# Shaping a minibinder for an Aha1-like domain

The target is an Activator of Hsp90 ATPase homologue 1/2-like C-terminal domain-containing protein, and the chain shown may be one domain of it.

Target sequence: MIEKTEILNDRLFGVDPATLFDAFADPAKLAAWWGPDGFTNEIHEFDLKPGGRWVILMRTEEGAEFLNHSTFQEVVAPERIVFLHHDPIHVFTLEMDFQPENGGTRLSWRMLMEPNEENIQFKQFIAYANEQNFDRLERVLGLSMASSG

The site includes a helical face running from E117 to Q132, with acidic residues at one end and the aromatic rings of F122, F125 and Y128 along it. Beside this face, strands present F39, F66, N68, H90 and F92, while loops contribute P36, D37, E62 and I89.

The binder has 66 residues and four helices. Its starting sequence is: MTAERLRRLARSGTPAGMLISMLSDAALERFAELWNEAQDENGFISRSKLERLWDELMEMVREAMR

Computed backbone of the complex, before any changes:
């Protein structure tokens, strides 16, 4: 197996695994928080099962649009989602694990990207964007009213 | 980091790449300079500097769209 560039994020959320998983599994809820600051989205297809399609339009506040195509590889409710992002270019896999911890849920994101010099240099910035996405998820769930993550 | 490398990243599917794709060549050169100032000799960028880079990127994007 060729080693990929790995980007790791994790955070403890104060809800049980089923509640946290539902924020990903319900496309209306997912659309409310998916993306870092400065983005909104529109979900065109969302078939949450192995082999199912996920098509989402990412939109900046300035009106630029980026249509993303992904395929779900694993879906084990309420503990795991894996998807492969394959359009636009930069192919990556995102593995998400939902583990019970201290009465809440530790969400772990493991992003796997092609091992190239650009991805390696950029991974800290991508990880930072993922933390903003976690902040939005906390807000949608009514957790942590402070802006800190 | 160079403007050339940023231009290649700008075609990525990540939100950060999407924002970078909106920058002019001149803005890309400025962002590359900010990036190089933020990273240490080992390529590490602190959390507070990452926040500053994101904020600068967002402002550059807003300026590009005015």

Every effect described here rests on a model's assessment of a predicted interface, so both structures and outcomes are computed rather than measured. Each candidate is made from the best design so far, called the template, and compared with it. Mutations always refer to the binder.

## Helices 1 and 4 along the target's helical face

What does L57→W do in helix 4?

The predicted effect is negative. Leucine rests against target F125, and tryptophan reaches target F39 as well. Meanwhile, binder P15 leaves target P36 and F39 for F92, and binder A16 trades target F125 for I126. The bulky ring may be pushing helix 2 out of place.

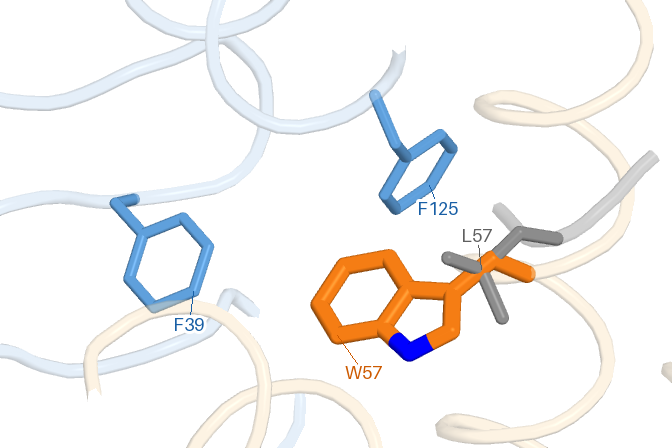
L57→W beside target F39 and F125, with the old side chain in gray, the new one in orange and target residues in blue. Only one of the repeated predictions is pictured each time, with dashes for its possible hydrogen bonds; the text goes by what most predictions agree on, which may be fewer bonds.

How do L9→K in helix 1 and E51→D in helix 4 fare together?

They come out about level with the template, which stays. Lysine keeps leucine's contacts with target E118 and F122, reaches I126 and hydrogen-bonds to N119. Aspartate remains against target Y128 and adds a hydrogen bond to it. The cost of partly burying a charge may offset these additions.

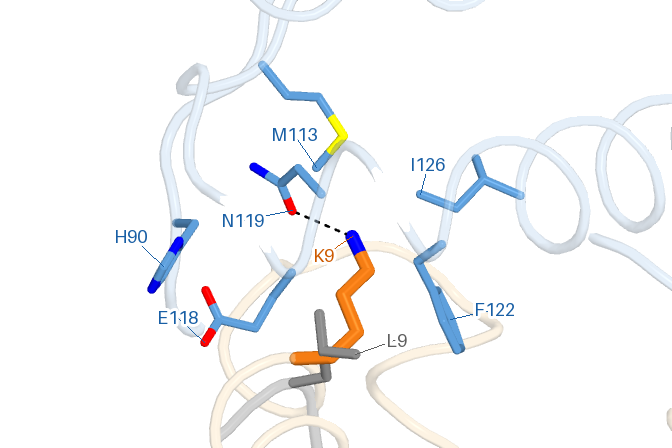
L9→K among target E118, N119, F122 and I126.

What follows from pairing R5→Q in helix 1 with W54→Y in helix 4?

The prediction hardly moves, and neither is kept. Glutamine still meets target E118 but lacks arginine's salt bridge to E117 and hydrogen bond to Q121. Tyrosine gives up target P36 and A129, retains F125 and Y128, and hydrogen-bonds to Q132 and the D37 backbone, plausibly exchanging nonpolar surface for polar contacts.

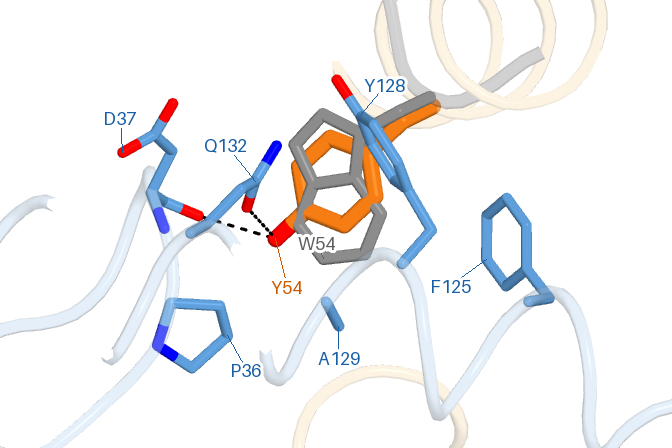
W54→Y with target P36, D37, F125, Y128, A129 and Q132.

Does R8→K in helix 1 make a difference?

Its predicted effect is neutral, so arginine stays. Lysine preserves the salt bridge with target E118 and also lies against that residue, suggesting that either positive side chain can serve here.

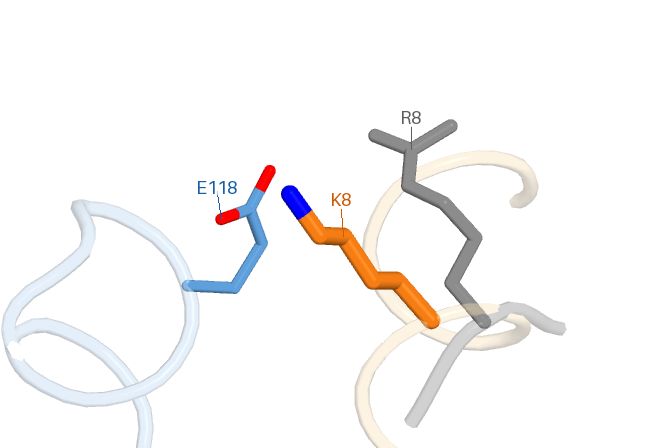
R8→K next to target E118.

## Helix 2 and the surrounding loops and helices

What happens with S12→Y in the first loop, M18→L in helix 2 and L53→F in helix 4?

This candidate comes out behind in the prediction. Serine touches target H90, whereas tyrosine lies along M113 to P115, E117 and F122. Leucine keeps target F66 but exchanges F39 and M58 for I89, and phenylalanine stays on target F125. Binder R5 also loses contacts with target E117, E118 and Q121. The large tyrosine may shift the binder, though its effect is not isolated.

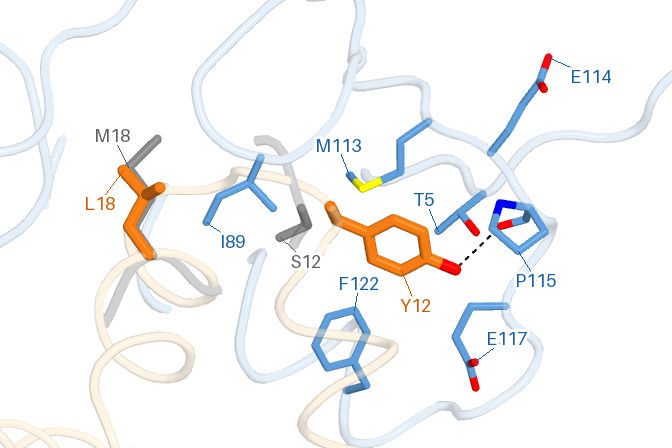
S12→Y and M18→L near target I89, M113, P115 and F122, with the old binder laid onto the new pose.

And what does M18→Q do alone?

The predicted effect is positive, and this candidate becomes the template. Methionine lies against target F39, M58 and F66. Glutamine keeps F66, reaches I89 and forms a hydrogen bond to N68 on the target's sheet. Leucine also meets F66 and I89 but has no polar group, so the amide's pairing with N68 is a likely source of the gain.

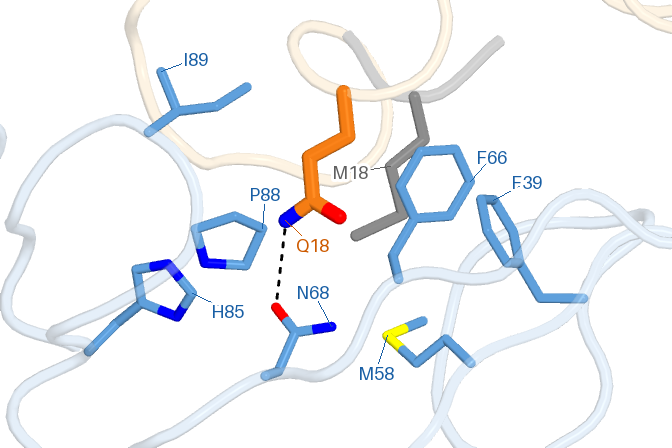
M18→Q among target F39, M58, F66, N68 and I89.

Where does the prediction place I45→R, in the loop before helix 4, combined with M58→Q and R62→A in that helix?

It falls far behind the template. Isoleucine contacts target Q121, while arginine only grazes Q124. Binder position 58 swaps a contact with target G38 for a hydrogen bond to the D37 backbone, and alanine stays against target E62. Losing the loop's branched hydrophobic side chain may matter, but these modest contact changes do not explain so large a drop.

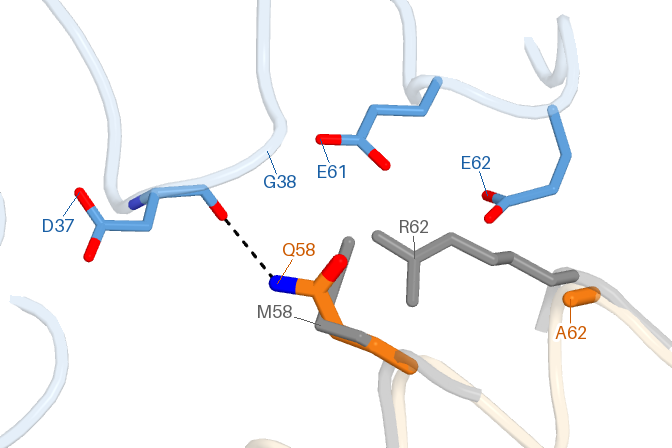
M58→Q and R62→A beside target D37, G38, E61 and E62.

How does a candidate carrying R5→M, A16→P and E51→K compare?

It comes out ahead in the prediction, and all three mutations enter the template. Methionine gives up the salt bridge with target E117 and lies along E117, E118 and Q121. Where alanine touches target F125, proline nestles among F122, F125, I126 and A129. Lysine keeps the contact with target Y128. Proline is often accommodated in a helix's first turn, and here its compact ring plausibly fills a hydrophobic hollow, although the credit belongs to the group.

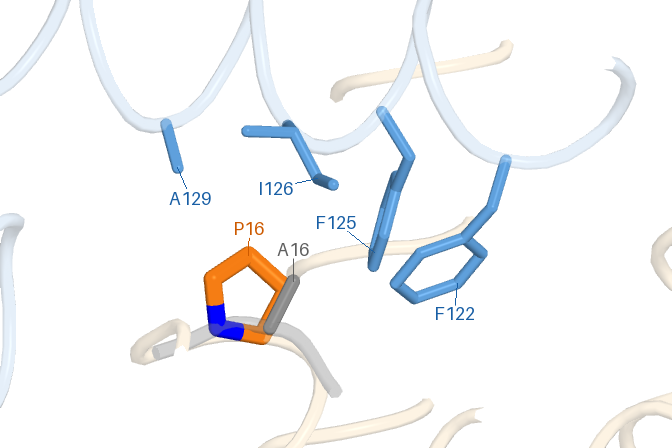
A16→P among target F122, F125, I126 and A129.

## Around target F122, F125 and Y128

What comes of G17→S in helix 2, W35→F in helix 3 and W54→Y in helix 4?

The prediction is essentially unchanged, as is the template. Serine, like glycine, only brushes target F122. Phenylalanine keeps target F122 and trades F125 for Q121. Tyrosine again exchanges target P36 and A129 for D37 and a hydrogen bond to its backbone. Smaller aromatic rings appear tolerable at both tryptophan positions.

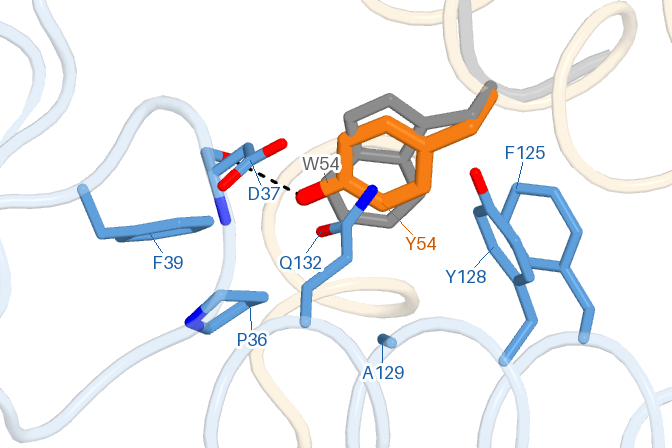
W54→Y near target P36, D37, F125, Y128 and Q132.

Do L50→W and R62→N, both in helix 4, change the picture?

Their predicted effect is neutral, and they are not carried forward. Tryptophan covers target Q124, F125 and Y128 as leucine does, and extends to Q121. Asparagine stays by target E62, adding hydrogen bonds to its backbone and to T60. Binder M1 and M5 lose touch with target Q121 and E117, respectively, which may cancel any gain.

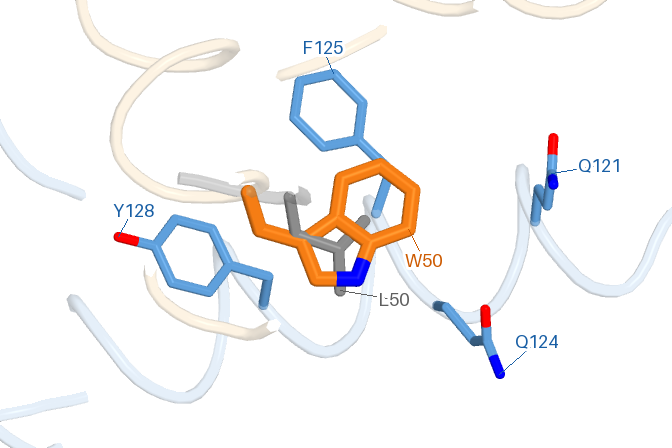
L50→W against target Q121, Q124, F125 and Y128.

## From the end of helix 1 into helix 2

What is the effect of R11→L, at the end of helix 1, together with P16→W and L50→Q?

It is strongly negative in the prediction. Arginine lies against target I89 and H90, while leucine scarcely reaches I89. Tryptophan keeps target F122 and I126 but loses F125 and A129, and glutamine retains Y128 without Q124 or F125. Thinner coverage of target F125 may contribute, though each mutation sheds contacts.

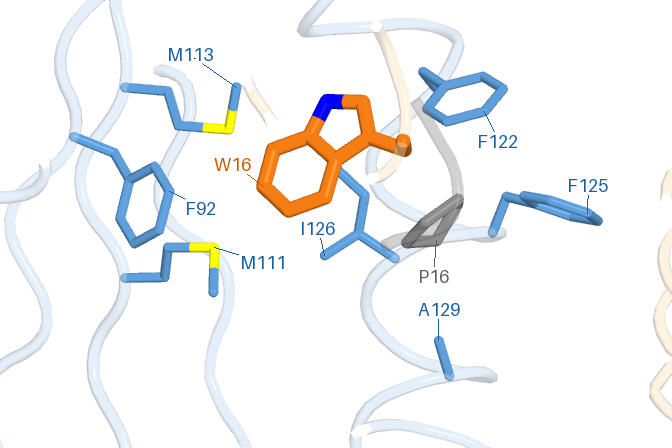
P16→W with target F92, M113, F122, F125, I126 and A129.

How does R11→W fare alongside I45→H?

The pair comes out behind in the prediction. Tryptophan holds on to target I89 but not H90. Histidine preserves the backbone hydrogen bond to target Q124 without isoleucine's close fit against it, and binder G43 loses its own bond to Q124. Binder F44 gains contact there, apparently too little to compensate.

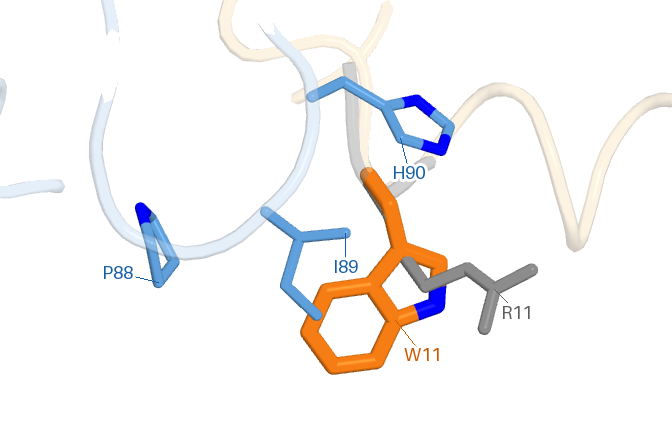
R11→W beside target P88, I89 and H90.

What about R11→E, T14→I and P15→D, which span the turn into helix 2?

Here the predicted effect is negative. Glutamate largely withdraws from target I89 and H90, while isoleucine keeps target F92 and M113 and adds I126. Aspartate gives up proline's seat on target P36 and F39 and only skims N68. Binder P16 also loses target A129. A carboxylate probably suits the nonpolar patch by position 15 poorly, but either acidic mutation could contribute.

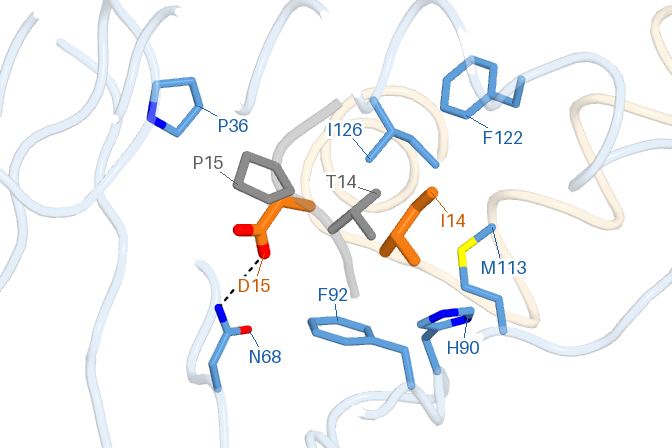
T14→I and P15→D among target P36, N68, F92, M113 and I126.

What do I20→L in helix 2 and F44→L in the loop before helix 4 bring?

The candidate comes out ahead in the prediction and becomes the template. At position 20, isoleucine hardly reaches target F122, whereas leucine settles against the ring. Position 44 remains at the fringe of target Q124, and binder W35 gains contact with that glutamine. Leucine's shape and greater preference for helices may help at 20, but the two mutations are not separated.

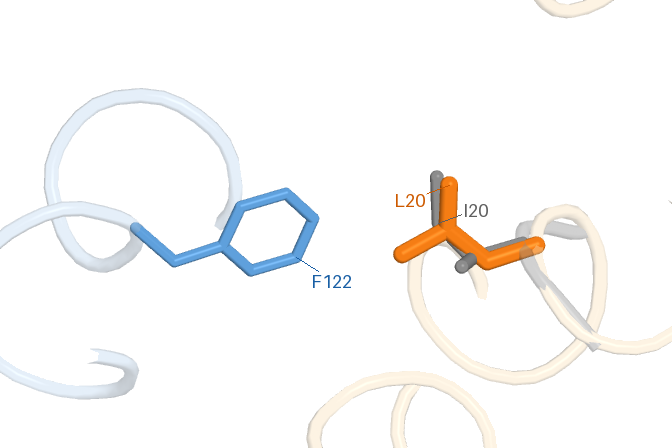
I20→L next to target F122.

## Helix 4 and the loop before it

What does W54→Y do on its own?

It comes out about even in the prediction, so tryptophan remains. Tyrosine keeps target F125, Y128 and Q132, loses P36 and A129, and hydrogen-bonds to the D37 backbone. With no accompanying mutation, this supports the idea that the polar contact roughly makes up for the smaller ring.

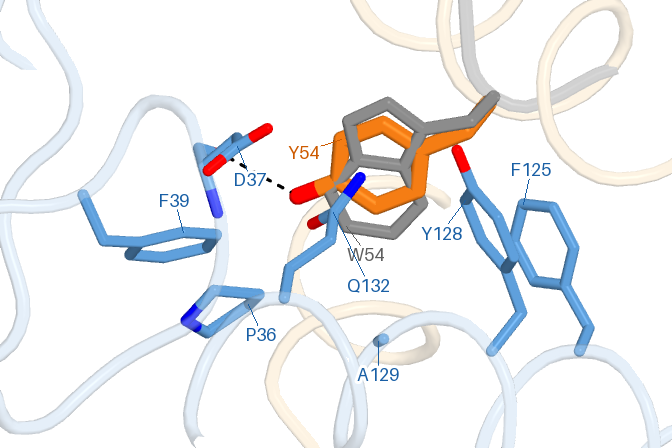
W54→Y amid target P36, D37, F125, Y128, A129 and Q132.

Does Q39→R, in the loop after helix 3, matter?

There is no appreciable predicted effect, and the template stands. Glutamine is only marginally in touch with target Q121, and arginine finds no lasting partner on the target. A new salt bridge between binder R62 and target E61 brings no evident benefit.

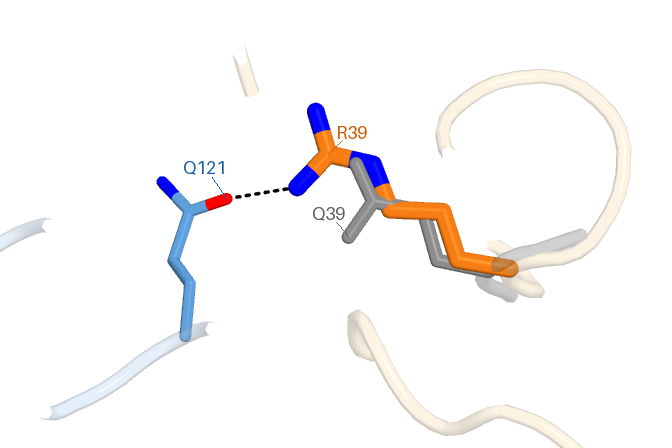
Q39→R near target Q121.

How do P16→L, I45→Y and R62→M perform as a set?

They come out far behind in the prediction. Leucine meets the same target residues as proline, tyrosine keeps the contact and backbone hydrogen bond with target Q124, and methionine stays on target E62. Binder W35 loses target Q124, but the contacts leave the size of the drop unexplained. Backbone rigidity or side-chain fit could be involved.

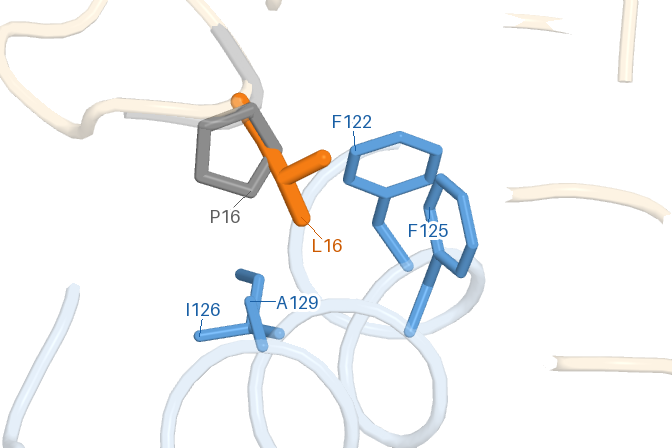
P16→L among target F122, F125, I126 and A129.

## The whole interface

The best design carries R5→M, A16→P, M18→Q, I20→L, F44→L and E51→K. It comes out far ahead of the start in the prediction, and its interface is modelled with confidence.

Its sequence is: MTAEMLRRLARSGTPPGQLLSMLSDAALERFAELWNEAQDENGLISRSKLKRLWDELMEMVREAMR

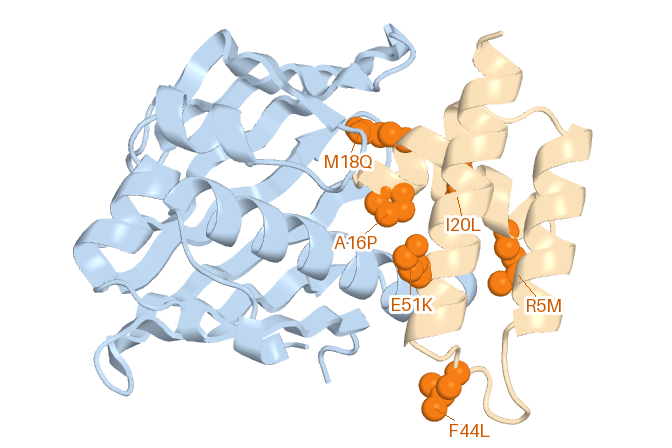
The final complex, with the target in pale blue, the binder in pale orange and side chains that differ from the start as orange spheres.

What does this target want from a binder?

The predictions favor close hydrophobic cover for target F122, F125 and Y128, supplied by binder L9, P16, L20, F31, W35, L50, L53, W54 and L57. Proline at 16 and leucine at 20 belong to favored combinations. On the target's sheet, binder P15 and L19 cover F39, while glutamine at 18 offers target N68 a hydrogen bond and is the only gain traced to a single mutation.

Around the edge, the favored design has a positive side chain at 8 facing target E118, arginine at 11 beside target I89, and isoleucine at 45 in a loop whose backbone bonds to target Q124. Lysine at 8 and tyrosine at 54 are each tolerated.

The clearest thing to avoid is tryptophan at 57. The predictions also disfavor every candidate that replaces binder R11 or I45, puts a larger residue than proline at 16, or carries tyrosine at 12 or aspartate at 15, although all of these come with other mutations. Added contacts alone are an unreliable guide, and the predictions seem to favor side chains that fit without dislodging their neighbors.